Side-chain swaps in a nanobody against a bacterial MGMT family protein

The starting design is a nanobody that sits against a bacterial MGMT family protein using all three CDR loops and part of its framework. Every structure and binding outcome here is a computed prediction, and none has been measured.

Target: MSKLEKKGPAADKGRVVGPGFNKRVYALVQKIPRGSVATYGDIAAALGEAKVARHVGWALAALQKAADNELYNGESVPWHRVVNARGTISVGGNPLRPPEQALRLREEGVEVSAQNKLQLDKYRLRNIST

Starting nanobody: QVQLQESGGGLVQPGGSLRLSCSASGSISSMIYLGWYRQALGKQRELVANILSDGITNYIDSVKGRFTISRDNAKNMVYLQMNSLKPEDTAVYFCNAVSPRRGNPGLVDRYWGQGTQVTVSS

The predicted pose of the binder on its target:
């Protein structure tokens, strides 16, 4: 890809955001093993553009409304293994999510402080790729 | 280490009420999370209500206003008062408690009860 053609938000032939973006996020997040984490930026970069970390967050938030019979839902995608660049659990609009994220991580052997912070250098997945 | 036992399930008509109880074999005052979950036939287990370490309670939308979670630390009991029951509330209900892990409070131990059946039948 020497030069990218632009259409839509990124206006780029190789742009990450567009049809199927959420499914690509979910498939990539499913590769994060138990006991490891990635940042939203890590997922975005692995998808080809680090600038779309916010869109990764929106894709993972959309899992809250996925039906049980959908291939990608809040149980099949380990959304809890994705944290922000500071190693903290992001606060969203759903008060049920942050406590559940912390509990799932701690059950998997990821230490999470009372301030919802973890040591990224200890748990961060080094390679995440398609 | 901590054992949880639910009781109070049963058969009830739509619009009826049940009170679920969860007895813990140890102190619940140190628990950082208490919750009720349910699993309907052919469905995944879902959270219904919880109590966080700061005492805040949360509910899923489908039960808000009808169900109330509470705790009695002195008796080591967790309760779920279920009012205005609907057929879609039919499920096995599980009590859940979480404590900081001894020796490593950055980790937790989660405990489950065996479940109690609630059936709402017209």
């Amino acid at each position: 890809m020497s030069k990218l053609e632009k259409k839509g938000p990124a206006a780029d032939k190789g742009r990450v955001v567009g049809p199927g973006f959420n499914k690509r996020v979910y498939a990539l997040v499913q590769k994060i093993p138990r006991g490891s984490v990635a940042t939203y930026g890590d997922i975005a970069a692995a998808l080809g553009e680090a600038k779309v970390a916010r869109h990764v967050g929106w894709a993972l938030a959309a899992l809250q409304k996925a039906a049980d019979n959908e291939l990608y839902n809040g149980e099949s995608v380990p959304w809890h293994r994705v944290v922000n660049a500071r190693g903290t659990i992001s606060v969203g609009g759903n008060p049920l999510r942050p406590p559940e994220q912390a509990l799932r991580l701690r059950e998997e052997g990821v230490e999470v402080s009372a301030q919802n912070k973890l040591q990224l250098d200890k748990y961060r997945l080094r390679n995440i790729s398609t | 280490q901590v054992q949880l036992q639910e009781s109070g399930g049963g058969l009830v008509q739509p619009g009826g009420s049940l009170r679920l109880s969860c007895s813990a074999s140890g102190s619940i005052s140190s628990m950082i999370y208490l919750g009720w979950y349910r699993q309907a036939l052919g469905k995944q287990r879902e959270l219904v209500a919880n109590i966080l370490s700061d005492g805040i309670t949360n509910y899923i939308d489908s039960v808000k206003g009808r169900f109330t979670i509470s705790r009695d630390n002195a008796k080591n009991m967790v309760y779920l008062q279920m009012n205005s029951l609907k057929p879609e509330d039919t499920a096995v209900y599980f009590c859940n408690a979480v404590s900081p892990r001894r020796g490593n409070p950055g980790l937790v131990d989660r405990y489950w009860g065996q479940g109690t059946q609630v059936t709402v039948s017209s």

Numbering is sequential along each chain, with no antibody scheme. Binder Leu47 and Asn58 rest on target Leu96, binder Leu52 on target Pro99, and binder Tyr33 and Val98 on target Leu103, all in a helical stretch. CDR3 hydrogen-bonds to target Arg106, Glu111 and Val112, and its Arg110 forms salt bridges with target Glu100 and Glu107. Framework Gln44 meets target Glu75 in a separate loop. Every swap is made in the binder, on the best design so far, called the template.

The first variant changes Ile32 to Arg in CDR1, where the isoleucine only grazes target Arg106. It is predicted to bind worse. No reliable pose emerges, and repulsion between the two arginines is a possible cause.

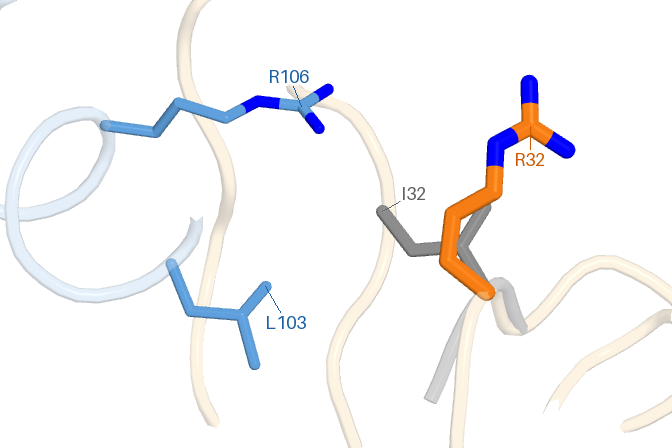
Ile32 to Arg near target Leu103 and Arg106, with the old side chain gray, the new one orange and target residues blue. Dashes in these pictures mark polar contacts in a single prediction; the text follows the consensus of the predictions, so the two can differ.

The next variant combines Ile32 to Ala, Tyr59 to Gly, Asn104 to Gly and Arg110 to Ile. Ile32 and Tyr59 brush target Arg106 and Leu96 respectively, Asn104 hydrogen-bonds to target Glu111, and Arg110 pairs with target Glu100 and Glu107. The calculation disfavors the set and cannot place it with confidence. Losing the salt bridges is a likely cost, though no swap is isolated.

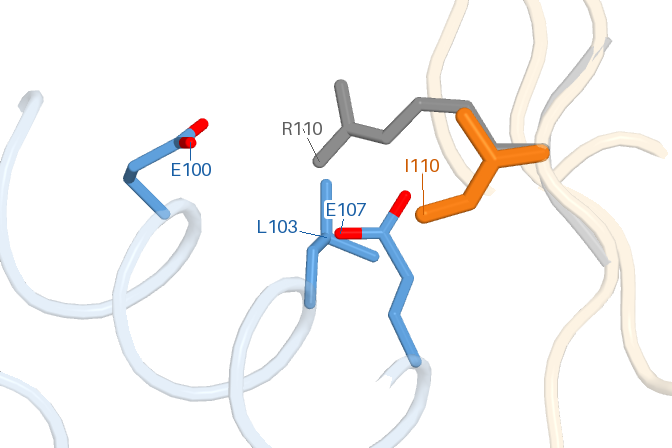
Arg110 to Ile beside target Glu100, Leu103 and Glu107.

Asp54 to Gly alters a CDR2 residue with no lasting target contact. The swap is predicted to be tolerated, with about the same result, and the template stays. Glycine also makes no steady contact, and binder Arg110 loses its packing against target Leu103 at no evident cost.

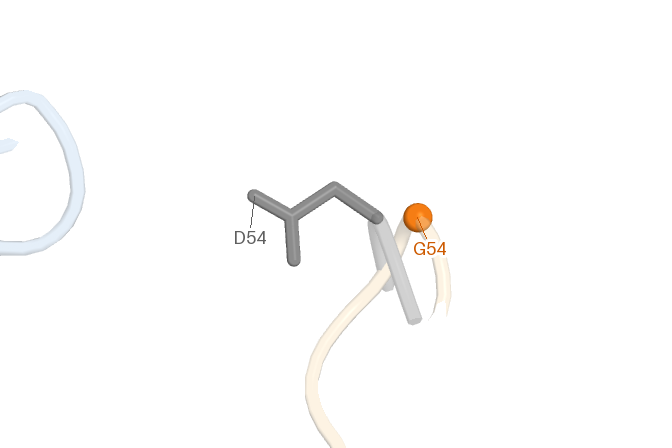
Asp54 to Gly, with no target residue near enough to draw.

Ile32 to Tyr, Val98 to Thr, Val108 to Lys and Arg110 to Lys come together. Ile32 skims target Arg106, Val108 packs against it, and Val98 and the salt-bridging Arg110 lie on target Leu103. The variant underperforms in silico, and its placement is uncertain. A lysine at binder position 108 may repel target Arg106, but the other swaps could contribute.

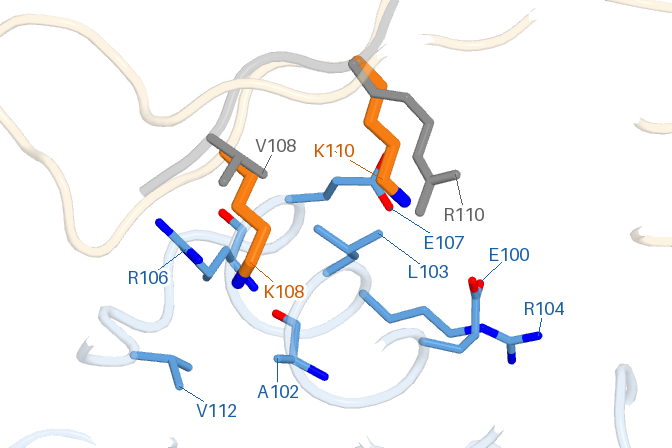
Val108 to Lys and Arg110 to Lys among target Glu100, Leu103, Arg104, Arg106 and Glu107.

Another variant carries Ile32 to Val, Asn104 to Ala, Leu107 to Tyr and Val108 to Asp. Ile32 and Val108 neighbor target Arg106, Asn104 bonds to target Glu111, and Leu107 lies along the target loop from Gly109 to Glu111. It is inferior by the score and has no dependable pose. Aspartate could in principle pair with target Arg106, but any such benefit is not enough in this combination.

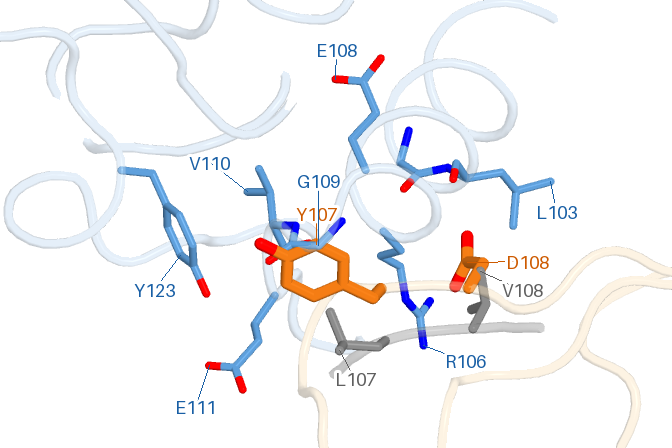
Leu107 to Tyr and Val108 to Asp near target Arg106, Gly109, Val110 and Glu111.

Val108 to Leu, alone, lengthens the side chain resting on target Arg106. Predicted binding is worse. The new contacts are unresolved, but the space may suit a short, beta-branched residue.

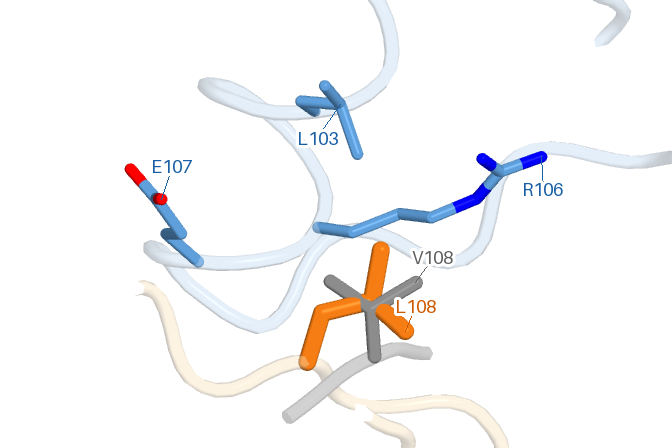
Val108 to Leu beside target Leu103, Arg106 and Glu107.

Val108 to Gln puts a polar amide at the same contact with target Arg106. It is disfavored by the calculation, with no trustworthy pose. Since a longer nonpolar residue and a longer polar one both lose ground, valine's compact shape probably matters.

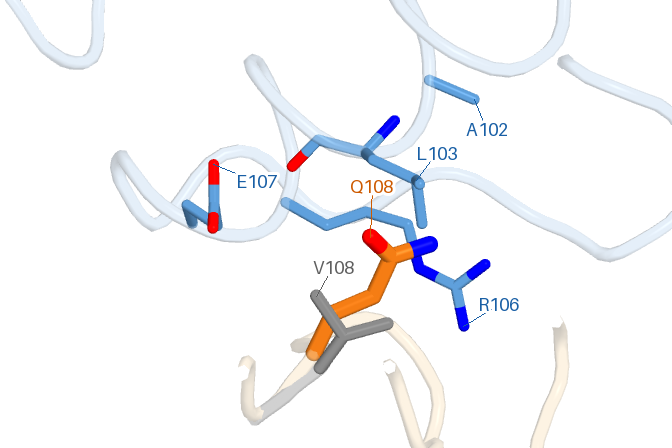
Val108 to Gln with target Ala102, Leu103, Arg106 and Glu107.

The following variant joins Tyr33 to Arg, Asn104 to Gln, Pro105 to Phe and Val108 to Leu. Tyr33 covers target Leu103, Asn104 bonds to target Glu111, and both the Pro105 backbone and Val108 engage target Arg106. The combination is predicted to be damaging, and its arrangement is unclear. Val108 to Leu is already unfavorable alone, so the effect of the rest is unknown.

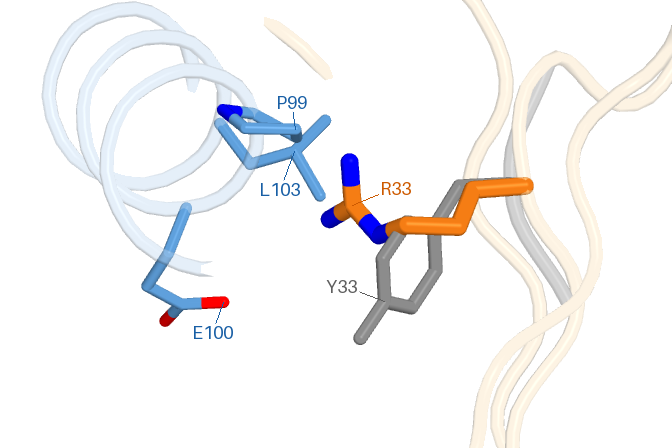
Tyr33 to Arg near target Pro99, Glu100 and Leu103.

Leu52 to Phe is combined with Pro105 to Ile, Gly106 to Pro and Leu107 to Phe. Leu52 sits on target Pro99, while the CDR3 trio follows target Arg106 and the loop from Gly109 to Val112. This variant underperforms in silico and yields no convincing pose. Proline lacks a backbone NH and restricts the chain, so it might disrupt the hydrogen bonds that Gly106 makes, although its share cannot be separated.

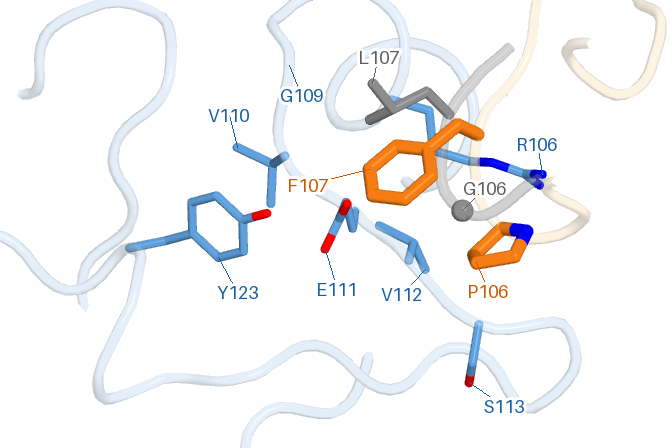
Leu107 to Phe and Gly106 to Pro beside target Arg106 and Gly109 through Ser113.

Leu52 to Phe on its own changes the CDR2 contact with target Pro99. It is predicted to bind worse. The geometry is uncertain, but the rigid ring may be too bulky here.

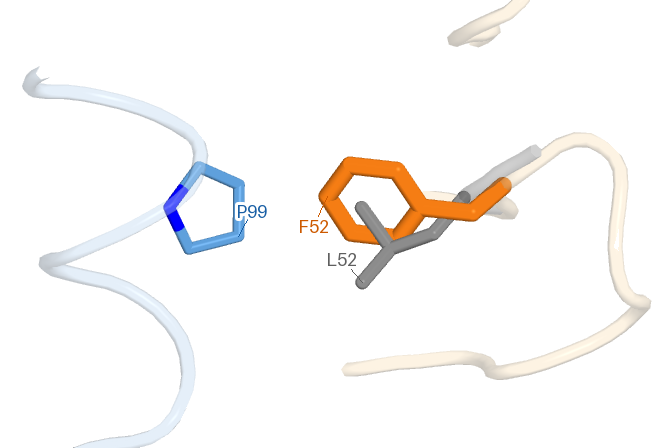
Leu52 to Phe next to target Pro99.

Arg101 to Lys keeps the charge of a CDR3 residue that has no persistent target contact. It is superior by the score and becomes the template. The lysine has no steady partner either, though binder Leu107 now also leans on target Arg106. A shift in the loop is possible, but direct contacts do not explain the gain.

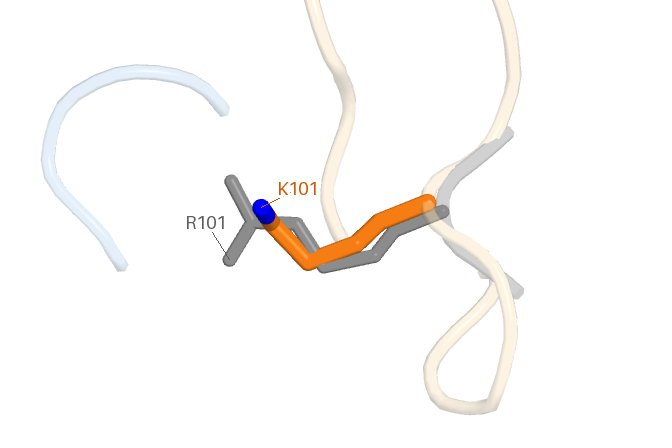
Arg101 to Lys, with no target residue within drawing range.

Asn50 to Ser shortens a CDR2 residue in glancing contact with target Leu96. It is predicted to bind far worse, and no firm pose is found. Serine may leave a gap against the leucine.

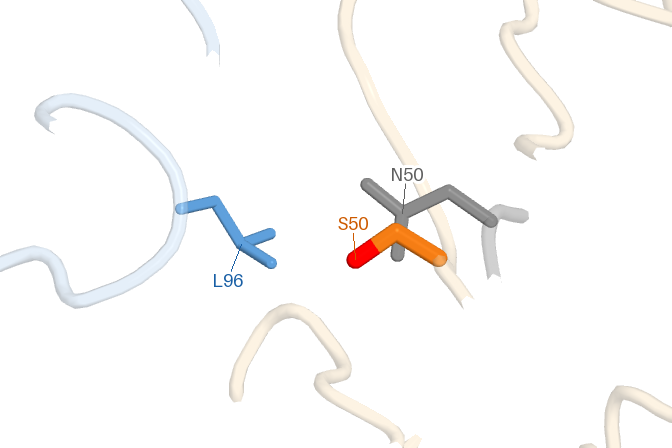
Asn50 to Ser beside target Leu96.

Asn50 to His places a ring at that same light contact with target Leu96. The variant outperforms the template in silico by a wide margin and replaces it, keeping Lys101. His50 packs against target Leu96 and Pro99, and binder Asn58 gains contact with target Pro95. The flat ring probably fills space on this nonpolar patch that asparagine and serine leave open.

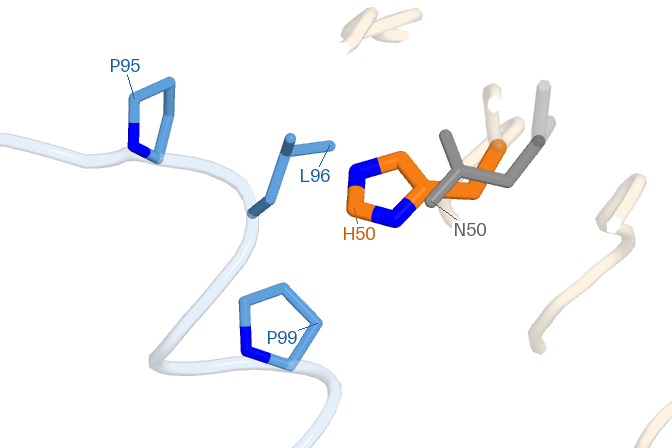
Asn50 to His with target Pro95, Leu96 and Pro99.

His50 to Arg exchanges the ring on target Leu96 and Pro99 for a long, charged chain. It is strongly disfavored by the calculation, so histidine stays. No credible pose results. Arginine presumably fits the patch poorly, which suggests that added size alone is not enough.

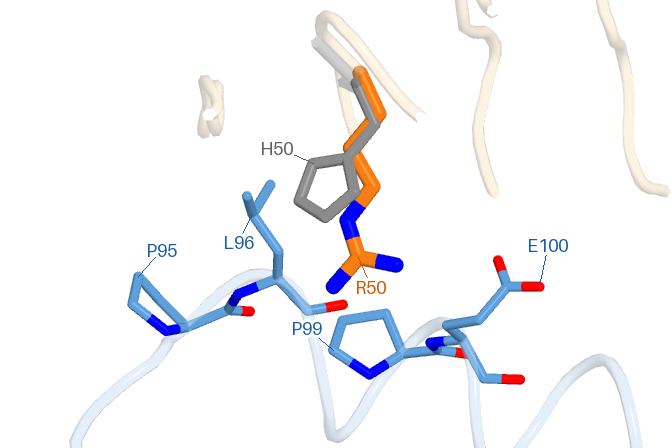
His50 to Arg near target Pro95, Leu96, Pro99 and Glu100.

A further variant brings together Asp54 to Gly, Val98 to Ala, Gly106 to Asn and Leu107 to Gly. Asp54 has no steady partner, Val98 touches target Leu103, the Gly106 backbone bonds to target Arg106 and Val112, and Leu107 lies on target Arg106 and Gly109 through Glu111. The set is predicted to be advantageous and is carried forward.

Binder Asn106 keeps the backbone bond to target Arg106 and loses the one to Val112, while packing against and hydrogen-bonding to target Glu111. Binder Ala98 and Gly107 retain only faint contact. In the framework, Gly42 gains a backbone hydrogen bond with target Asp68, and Gln44 gains bonds to the backbone of target Leu63 and Ala66. Binder Lys43 and Gln44 give up contacts with target Asp68, and Gln44 leaves target Glu75. The new hydrogen bonds may outweigh the lost contacts, but no single swap can be credited.

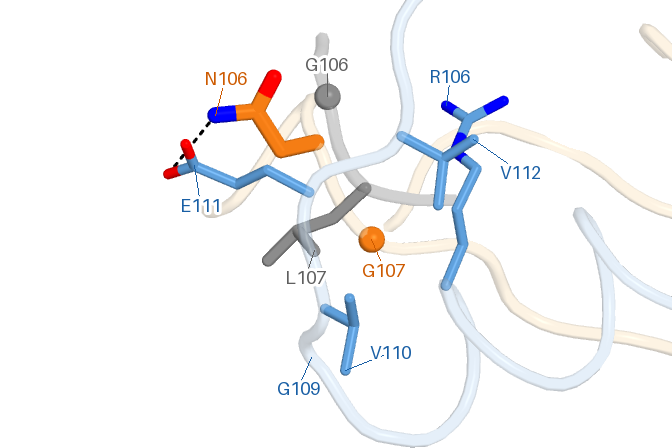
Gly106 to Asn and Leu107 to Gly beside target Arg106 and Gly109 through Val112.

This variant is the best design overall and is predicted to bind far better than the start, with a confidently modelled interface. It carries Asn50 to His, Asp54 to Gly, Val98 to Ala, Arg101 to Lys, Gly106 to Asn and Leu107 to Gly.

Final nanobody: QVQLQESGGGLVQPGGSLRLSCSASGSISSMIYLGWYRQALGKQRELVAHILSGGITNYIDSVKGRFTISRDNAKNMVYLQMNSLKPEDTAVYFCNAASPKRGNPNGVDRYWGQGTQVTVSS

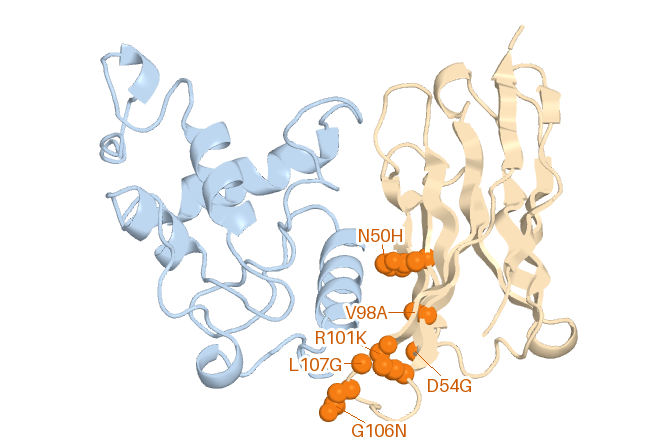
The whole final complex, with the target pale blue, the binder pale orange and side chains that differ from the start as orange spheres.

The predictions favor a binder that closely covers the target's nonpolar Pro95, Leu96 and Pro99. Histidine at binder position 50 is the clearest preference, surrounded by Leu47, Leu52, Asn58 and Ile60. Further along the helix, the favored design rests Tyr33 on target Leu103, hydrogen-bonds Tyr37 to target Glu100 and pairs a positive Arg110 with target Glu100 and Glu107, though none of these is tested alone. It keeps a compact valine at position 108, offers the backbone of positions 105 and 106 to target Arg106, and reaches target Glu111 with a polar Asn106. Framework Gly42 and Gln44 add hydrogen bonds to the target backbone, and large side chains at binder positions 98 and 107 appear dispensable in this setting.

The predictions argue against serine or arginine at binder position 50, phenylalanine at 52, leucine or glutamine at 108, and arginine at 32.